The target was a fibronectin type-III domain of human usherin, a protein whose defects cause inherited loss of hearing and vision. The site lay on a set of neighbouring β-strands and their adjoining loops, a surface mixing exposed hydrophobic side chains with polar groups and accessible backbone.

Target sequence: EVSPPDLWAVSATQMNVCWSPPTVQNGKITKYLVRYDNKESLAGQGLCLLVSHLQPYSQYNFSLVACTNGGCTASVSKSAWTMEALPE

The starting design was a largely helical minibinder of 92 residues: SLEEFLDELLSSRTAIRAIEEAVRYVEERVSDPRKLRGARANLERLRDHLRRNPGASIEASQLYDILLAIFEAQGISVDRLDAFMERFIASQ

Predicted complex (target, then binder):
């Protein structure tokens, strides 16, 4: 089972998405993906991915996908808000 | 060089040292208390995450991107981030 990622806004348009390796891996993890907004972003070998180009003061749902050679498993989603932008 | 560094895979310990230097950097440069609190909080959350995962690694390019986002939110230019990174690299 894959746990959902931790989320924190860095700005009005960017979210830092971080995770820990799954407690039960059932093989060697070959990749991680971050899902949001009907998109998937490939995360590298690290434990975080900076997600950019988000809308200010908006709620986003993220899930983590962890893959082995045997297939992929997605976490439940977790939500967070981006920051407000300064008025113009 | 910064270009060579960005291709590296960093240990959590090395990344934590970079983040701790970044906290000091923003404390010296950011005068608005609200912006400083936000930048410090984001840096400390990343540091604490890496502390909880001491055997893990982070790509230097990923760390750079996160630091850039935090610095730009404070009005600190890319040139200043690059100078900060070059100084960090030289100190290692």
């Amino acid at each position: 089972e894959v746990s959902p990622p931790d989320l924190w806004a860095v700005s009005a348009t960017q979210m830092n998405v971080c995770w820990s390796p799954p407690t039960v891996q059932n093989g060697k993890i070959t990749k991680y993906l971050v899902r949001y907004d009907n998109k998937e972003s490939l995360a590298g070998q690290g434990l975080c991915l900076l997600v950019s180009h988000l809308q200010p003061y908006s709620q986003y749902n993220f899930s983590l996908v962890a893959c082995t050679n045997g297939g992929c498993t997605a976490s439940v989603s977790k939500s967070a808000w981006t920051m407000e932008a300064l008025p113009e | 060089s910064l270009e060579e560094f960005l291709d590296e895979l960093l240990s959590s310990r090395t990344a934590i040292r970079a983040i701790e230097e970044a906290v000091r950097y923003v404390e010296e440069r950011v005068s608005d208390p609200r912006k400083l609190r936000g930048a410090r909080a984001n840096l400390e959350r990343l540091r604490d995450h890496l502390r909880r995962n001491p055997g893990a690694s982070i790509e230097a390019s990923q760390l750079y991107d996160i630091l850039l986002a935090i610095f730009e939110a404070q009005g600190i230019s890319v040139d200043r981030l690059d100078a900060f990174m070059e100084r960090f690299i030289a100190s290692q």

All structures and binding effects described here were predicted by computer, and none should be taken as an experimental finding.

In the starting model, the binder's third helix laid R45 against target W8 and H49 against target C18, W19 and L47, with H49 also hydrogen-bonding to the W19 backbone. In the following loop, binder N53 hydrogen-bonded to target S20, and both N53 and A56 rested on target L47. From the fourth helix, binder I66 met target N16 and binder A69 met target L50. Each mutant was made from the running best and compared with it. Mutations always refer to the binder.

L68→E, in the fourth helix, left predicted affinity about the same. Neither the leucine nor the glutamate made a steady contact with the target, which probably explains why a hydrophobic side chain could be traded for a charged one with so little effect. The starting design remained the running best.

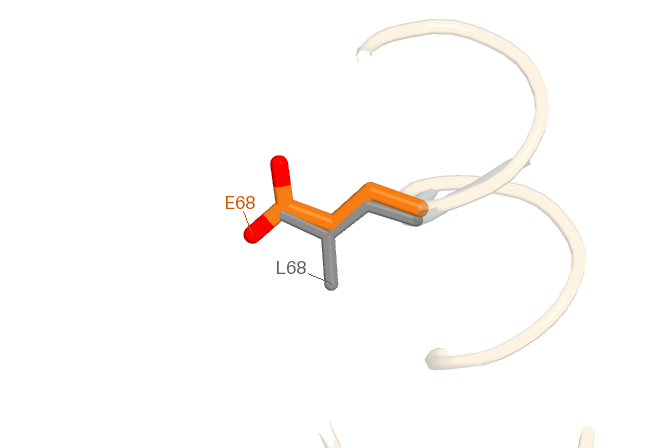
L68→E, with no target residue near enough to draw; in the close-ups the old side chain is gray, the new one orange and target residues blue. The close-ups each come from a single predicted structure, whose polar contacts are dashed; the description keeps to bonds found in a majority of the models.

D32→S also made no real difference to predicted affinity and was not kept. This loop position had no lasting hold on the target with either residue, and its negative charge appeared dispensable.

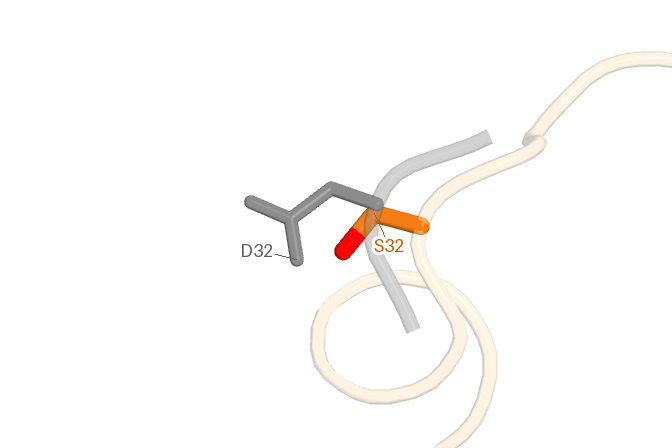
D32→S, with no target residue close enough to be shown.

Combining H49→T, Q62→L and A69→S gave a large predicted loss. The mutant could not be placed on the target with confidence, so its contacts were unknown. Threonine is much shorter than the histidine that had spanned target C18, W19 and L47 and bonded to the backbone, while serine put a hydroxyl where alanine had met target L50. Binder Q62 had only grazed target G46 and C48. Losing the histidine was a plausible cause, but the three mutations could not be separated.

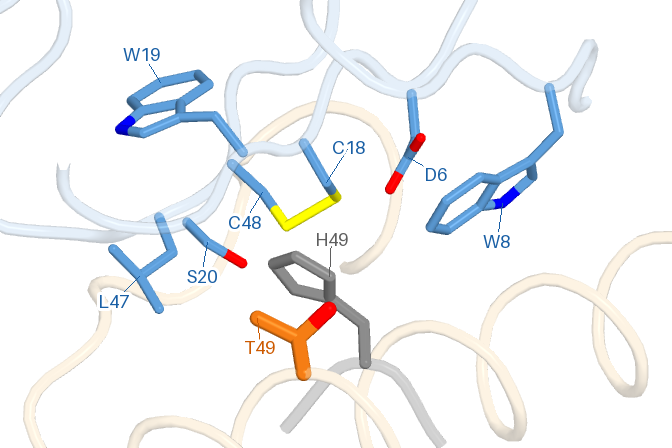
H49→T laid onto the earlier design's pose, among target residues including W8, C18, W19 and L47.

With L46→F, in the third helix, predicted affinity was essentially unchanged. The leucine had brushed target W8, N16, C18 and C48, and the phenylalanine packed against C48. There seemed to be room for an aromatic ring but no clear benefit from it, so the leucine stayed.

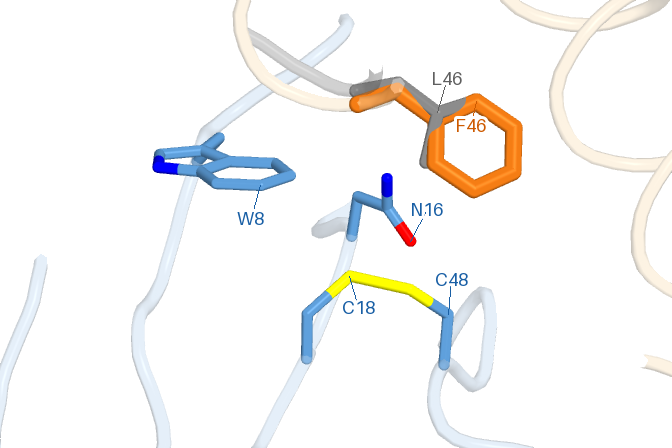
L46→F beside target W8, N16, C18 and C48.

L9→V, I66→V and I70→V together made predicted affinity fall sharply, leaving no reliable binding geometry. Binder L9, in the first strand, had made no steady target contact, while in the fourth helix I66 had rested on target N16 and I70 had just reached target V10. Each mutation removed a carbon, and the combination may have loosened both the interface and the binder's own packing.

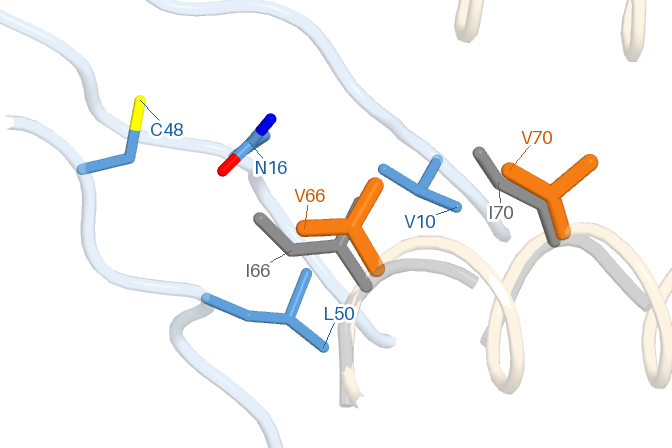
I66→V and I70→V near target V10, N16, C48 and L50.

At the same positions, L9→M, I66→M and I70→L likewise produced a large predicted loss, again with an uncertain pose. These residues roughly preserved size and hydrophobicity, so lost volume could not account for both triple mutants. Side-chain shape probably mattered at one or more of these positions. Neither set was retained.

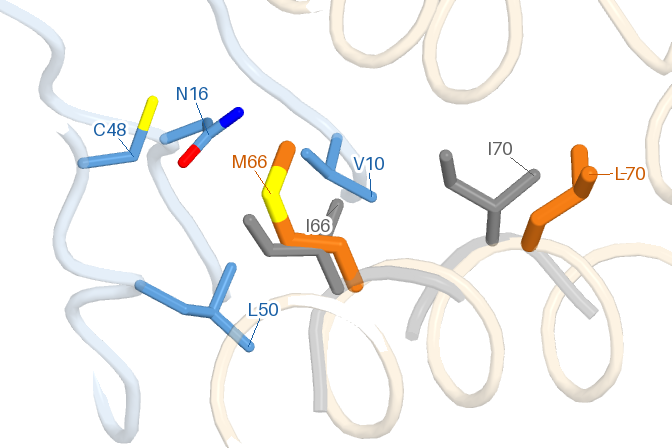
I66→M and I70→L laid onto the earlier design's pose, near target V10, N16, C48 and L50.

Q62→R, in the fourth helix, was neutral for predicted affinity. Where glutamine had lightly touched target G46 and C48, arginine packed on target A43 and hydrogen-bonded to the backbone of A43 and C48. The cost of desolvating and ordering a long, charged side chain may have offset those new bonds. The running best did not change.

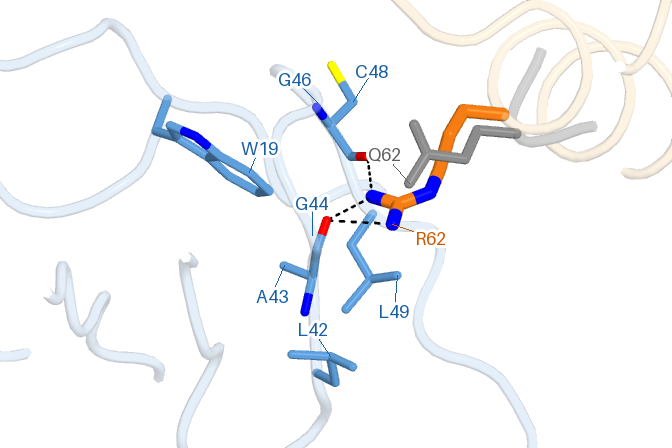
Q62→R with target residues including A43, G46, C48 and L49.

For R45→K, L46→I and N53→M together, predicted affinity was far lower, and no dependable pose emerged. Lysine kept the charge but lacked the flat guanidinium group that lets arginine lie against a ring such as target W8. Isoleucine brought a β-branch into the helix nearby, and methionine could not reproduce the asparagine's hydrogen bond to target S20. Any of these might have contributed.

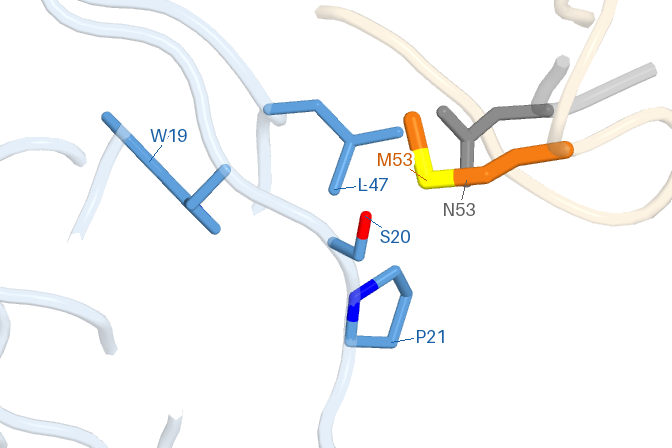
N53→M beside target W19, S20, P21 and L47.

R80→I, in the fifth helix, brought a large predicted gain. Neither residue made steady contact with the target, yet the interface changed elsewhere. Binder L50 now packed on target L47, and binder Q62 packed on target L49 and hydrogen-bonded to the backbone of target L50. The isoleucine may have improved the binder's internal packing and so adjusted how it presented its binding face, though the contacts did not reveal a mechanism. This mutant became the running best.

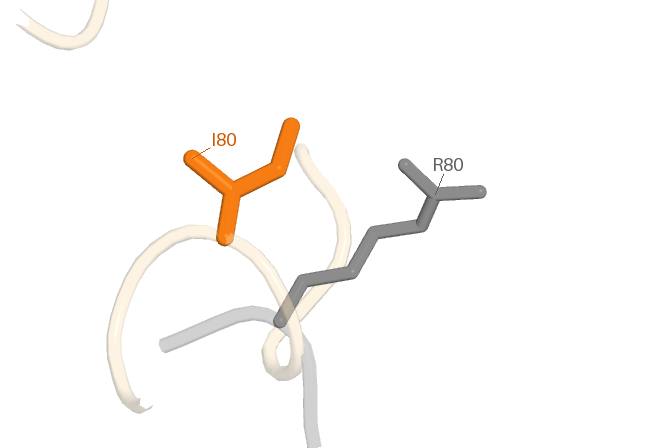
R80→I, with no target residue within drawing distance.

S57→K, in the binder's short second strand, lowered predicted affinity and was dropped. The main-chain hydrogen bond from this position to target L47 survived, as one might expect for a bond that does not use the side chain. Binder L50, however, lost its packing on target L47. The longer, charged lysine may have disturbed the local fit.

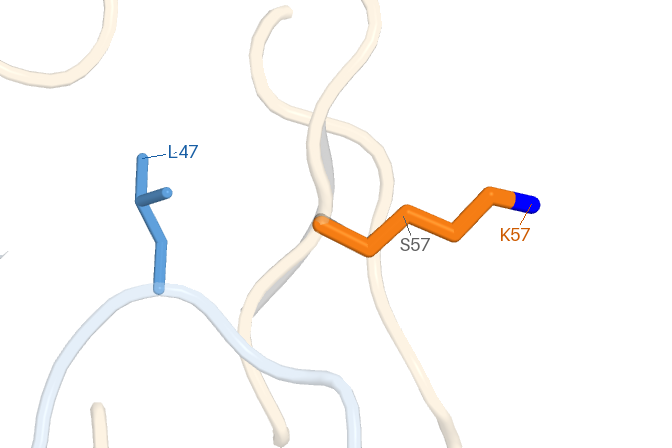
S57→K next to target L47.

The combination of L46→M, E59→I and A73→L was expected to hurt binding badly, and the model found no convincing placement for it. In the running best, binder L46 packed on target W8, E59 skimmed target A43, G44 and Q45, and A73 lay just within reach of target V10 and S11. Removing a polar group beside the target loop, crowding the alanine's position or reshaping the W8 contact could each have been responsible.

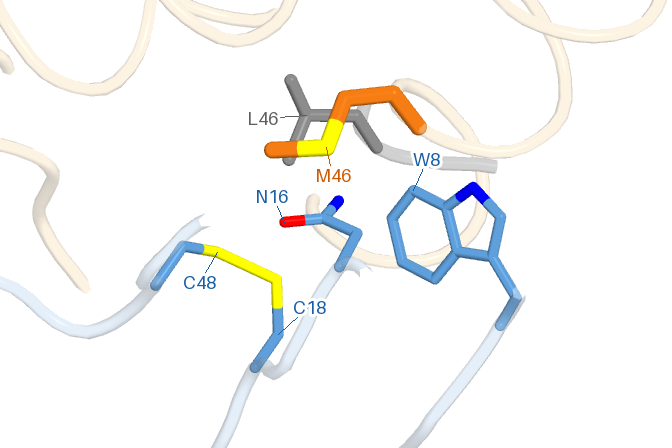
L46→M beside target W8, N16, C18 and C48.

With I70→F alone, predicted affinity fell steeply. The isoleucine had only grazed target V10, and the phenylalanine made no steady target contact. Binder I66 gained packing on target L50, but binder Q62 and A69 lost theirs, and binder L50 came off target L47. The ring probably shifted the fourth helix. Both earlier mutants altering I70 had also fared poorly, consistent with a need for isoleucine's particular shape, although they carried other mutations. I70 was retained.

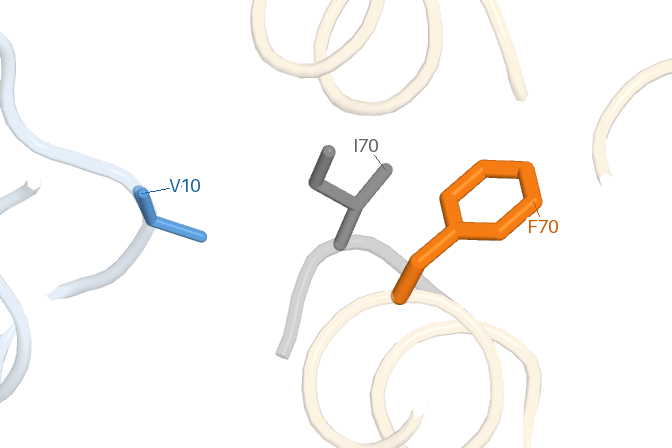
I70→F near target V10.

R45→L, L50→K and Q62→R together caused a large predicted loss and left the pose unresolved. They replaced the arginine on target W8, put a charge where binder L50 had met the hydrophobic target L47, and removed a glutamine that now packed on target C48, L49 and L50 and bonded to the L50 backbone. Q62→R had been tolerated before, but in a design where the glutamine did much less, so it could be neither cleared nor blamed here.

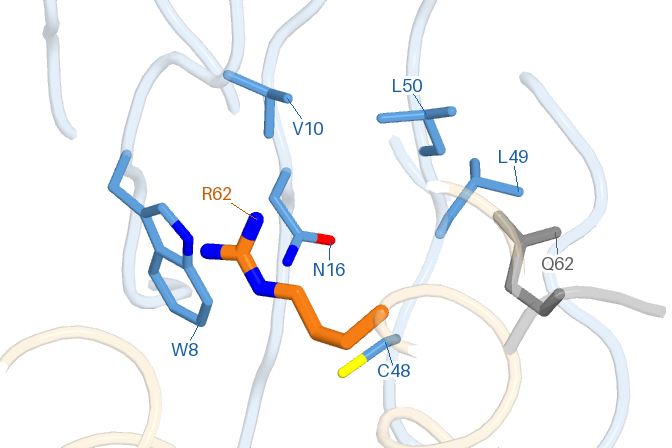
Q62→R laid onto the earlier design's pose, with target residues including N16, C48, L49 and L50.

I58→V, in the second strand, left predicted affinity much lower. The isoleucine had packed on target C48, and valine, one carbon shorter, no longer held that contact. The main-chain bond between binder S57 and target L47 disappeared too, along with the packing of binder L50 on target L47 and of binder Q62 on target L49. Q62 picked up a hydrogen bond to the target A43 backbone, but this did not compensate. I58 appeared to anchor the strand against the target, and it was kept.

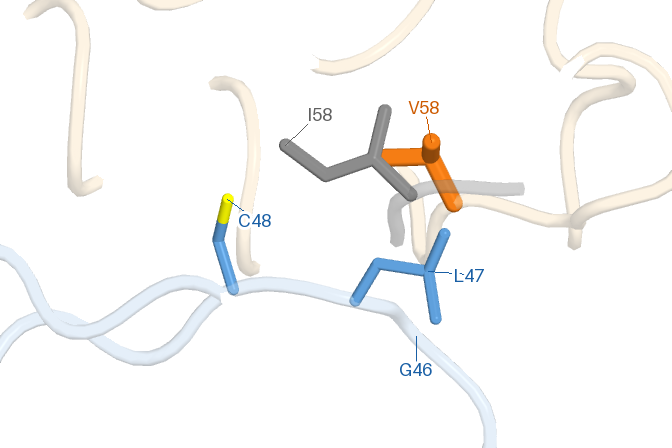
I58→V beside target G46, L47 and C48.

R45→H resulted in a predicted loss. The histidine still packed on target W8 and added a hydrogen bond to target D6, and binder N42 gained packing on W8. In exchange, binder L46 lost its contact with W8, binder L50 with target L47, and binder Q62 its packing on target L50. The shorter, stiffer side chain may have engaged the tryptophan at the expense of the wider fit, so arginine stayed.

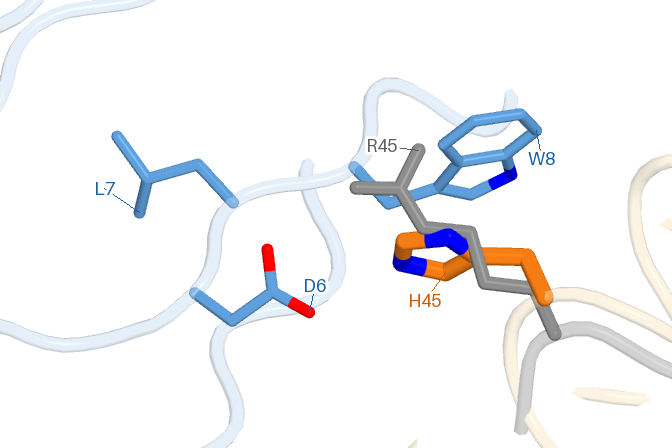
R45→H with target D6, L7 and W8.

Predicted affinity fell a long way with L46→V, which was discarded. Valine still packed on target W8, but binder L50, I58 and Q62 lost their packing on target L47, C48 and L49, respectively, while Q62 bonded to the target A43 backbone instead. This resembled the rearrangement seen with I58→V. Since phenylalanine had been tolerated in the starting design, position 46 probably needed enough bulk, and perhaps no β-branch, to seat the helix. The isoleucine and methionine versions had come with other mutations and could not settle the point.

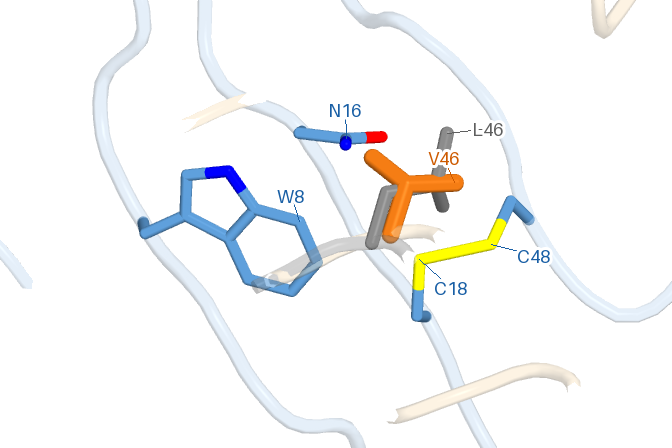
L46→V beside target W8, N16, C18 and C48.

When N42→Q, L68→K and M85→L were combined, predicted affinity rose. In the third helix, the longer glutamine kept the asparagine's hydrogen bond to target W8, added one to the target A9 backbone and packed on target V10. Positions 68 and 85 had no steady target contact before or after. The extra reach of Q42 was the most direct explanation, although it was never tested alone. Binder L50 lost its packing on target L47, and binder Q62 its packing on target L50, so those contacts were evidently not required for a gain. All three mutations were carried forward.

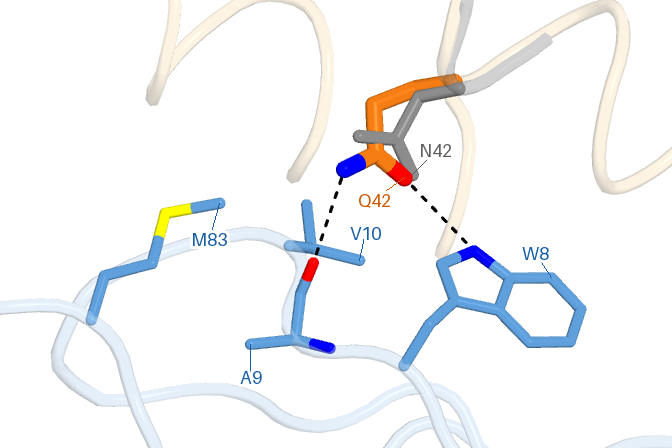
N42→Q with target W8, A9, V10 and M83.

That mutant was the best design overall. It differed from the start by N42→Q, L68→K, R80→I and M85→L, and had much higher predicted affinity and a confidently modelled interface.

Final sequence: SLEEFLDELLSSRTAIRAIEEAVRYVEERVSDPRKLRGARAQLERLRDHLRRNPGASIEASQLYDILKAIFEAQGISVDILDAFLERFIASQ

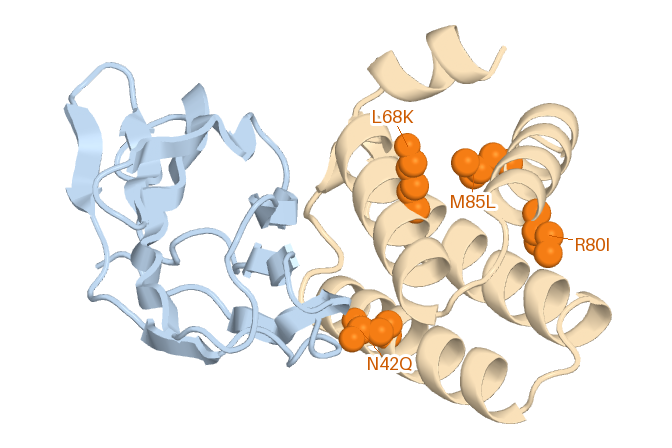
The whole final complex, with the target in pale blue, the binder in pale orange and the side chains that differ from the start as orange spheres.

Against this target, the predictions favored a binder that covered W8 while holding the stretch from Q45 to L50. Around target W8, that meant a long arginine at binder position 45, a sizeable hydrophobic residue at 46, and probably a polar side chain at 42 long enough to reach the A9 backbone. Binder H49 combined packing with hydrogen bonds to target D6 and the W19 backbone, and binder N53 bonded to target S20, though neither was tested in isolation.

Along the Q45 to L50 stretch, the models favored a small serine at binder position 57 bonding through its main chain to target L47, and a full isoleucine at 58 on target C48. Binder A56 rested on target L47, while E59 and Q62 bonded to the target backbone. Binder I66, A69 and A73 completed the surface over target N16, L50 and V10. Away from the interface, isoleucine was strongly preferred to arginine at binder position 80.

The mutations to avoid were valine at binder positions 46 or 58, phenylalanine at 70, histidine at 45 and lysine at 57. A new hydrogen bond alone did not ensure a predicted gain, and seemed to be worth little when the surrounding packing gave way.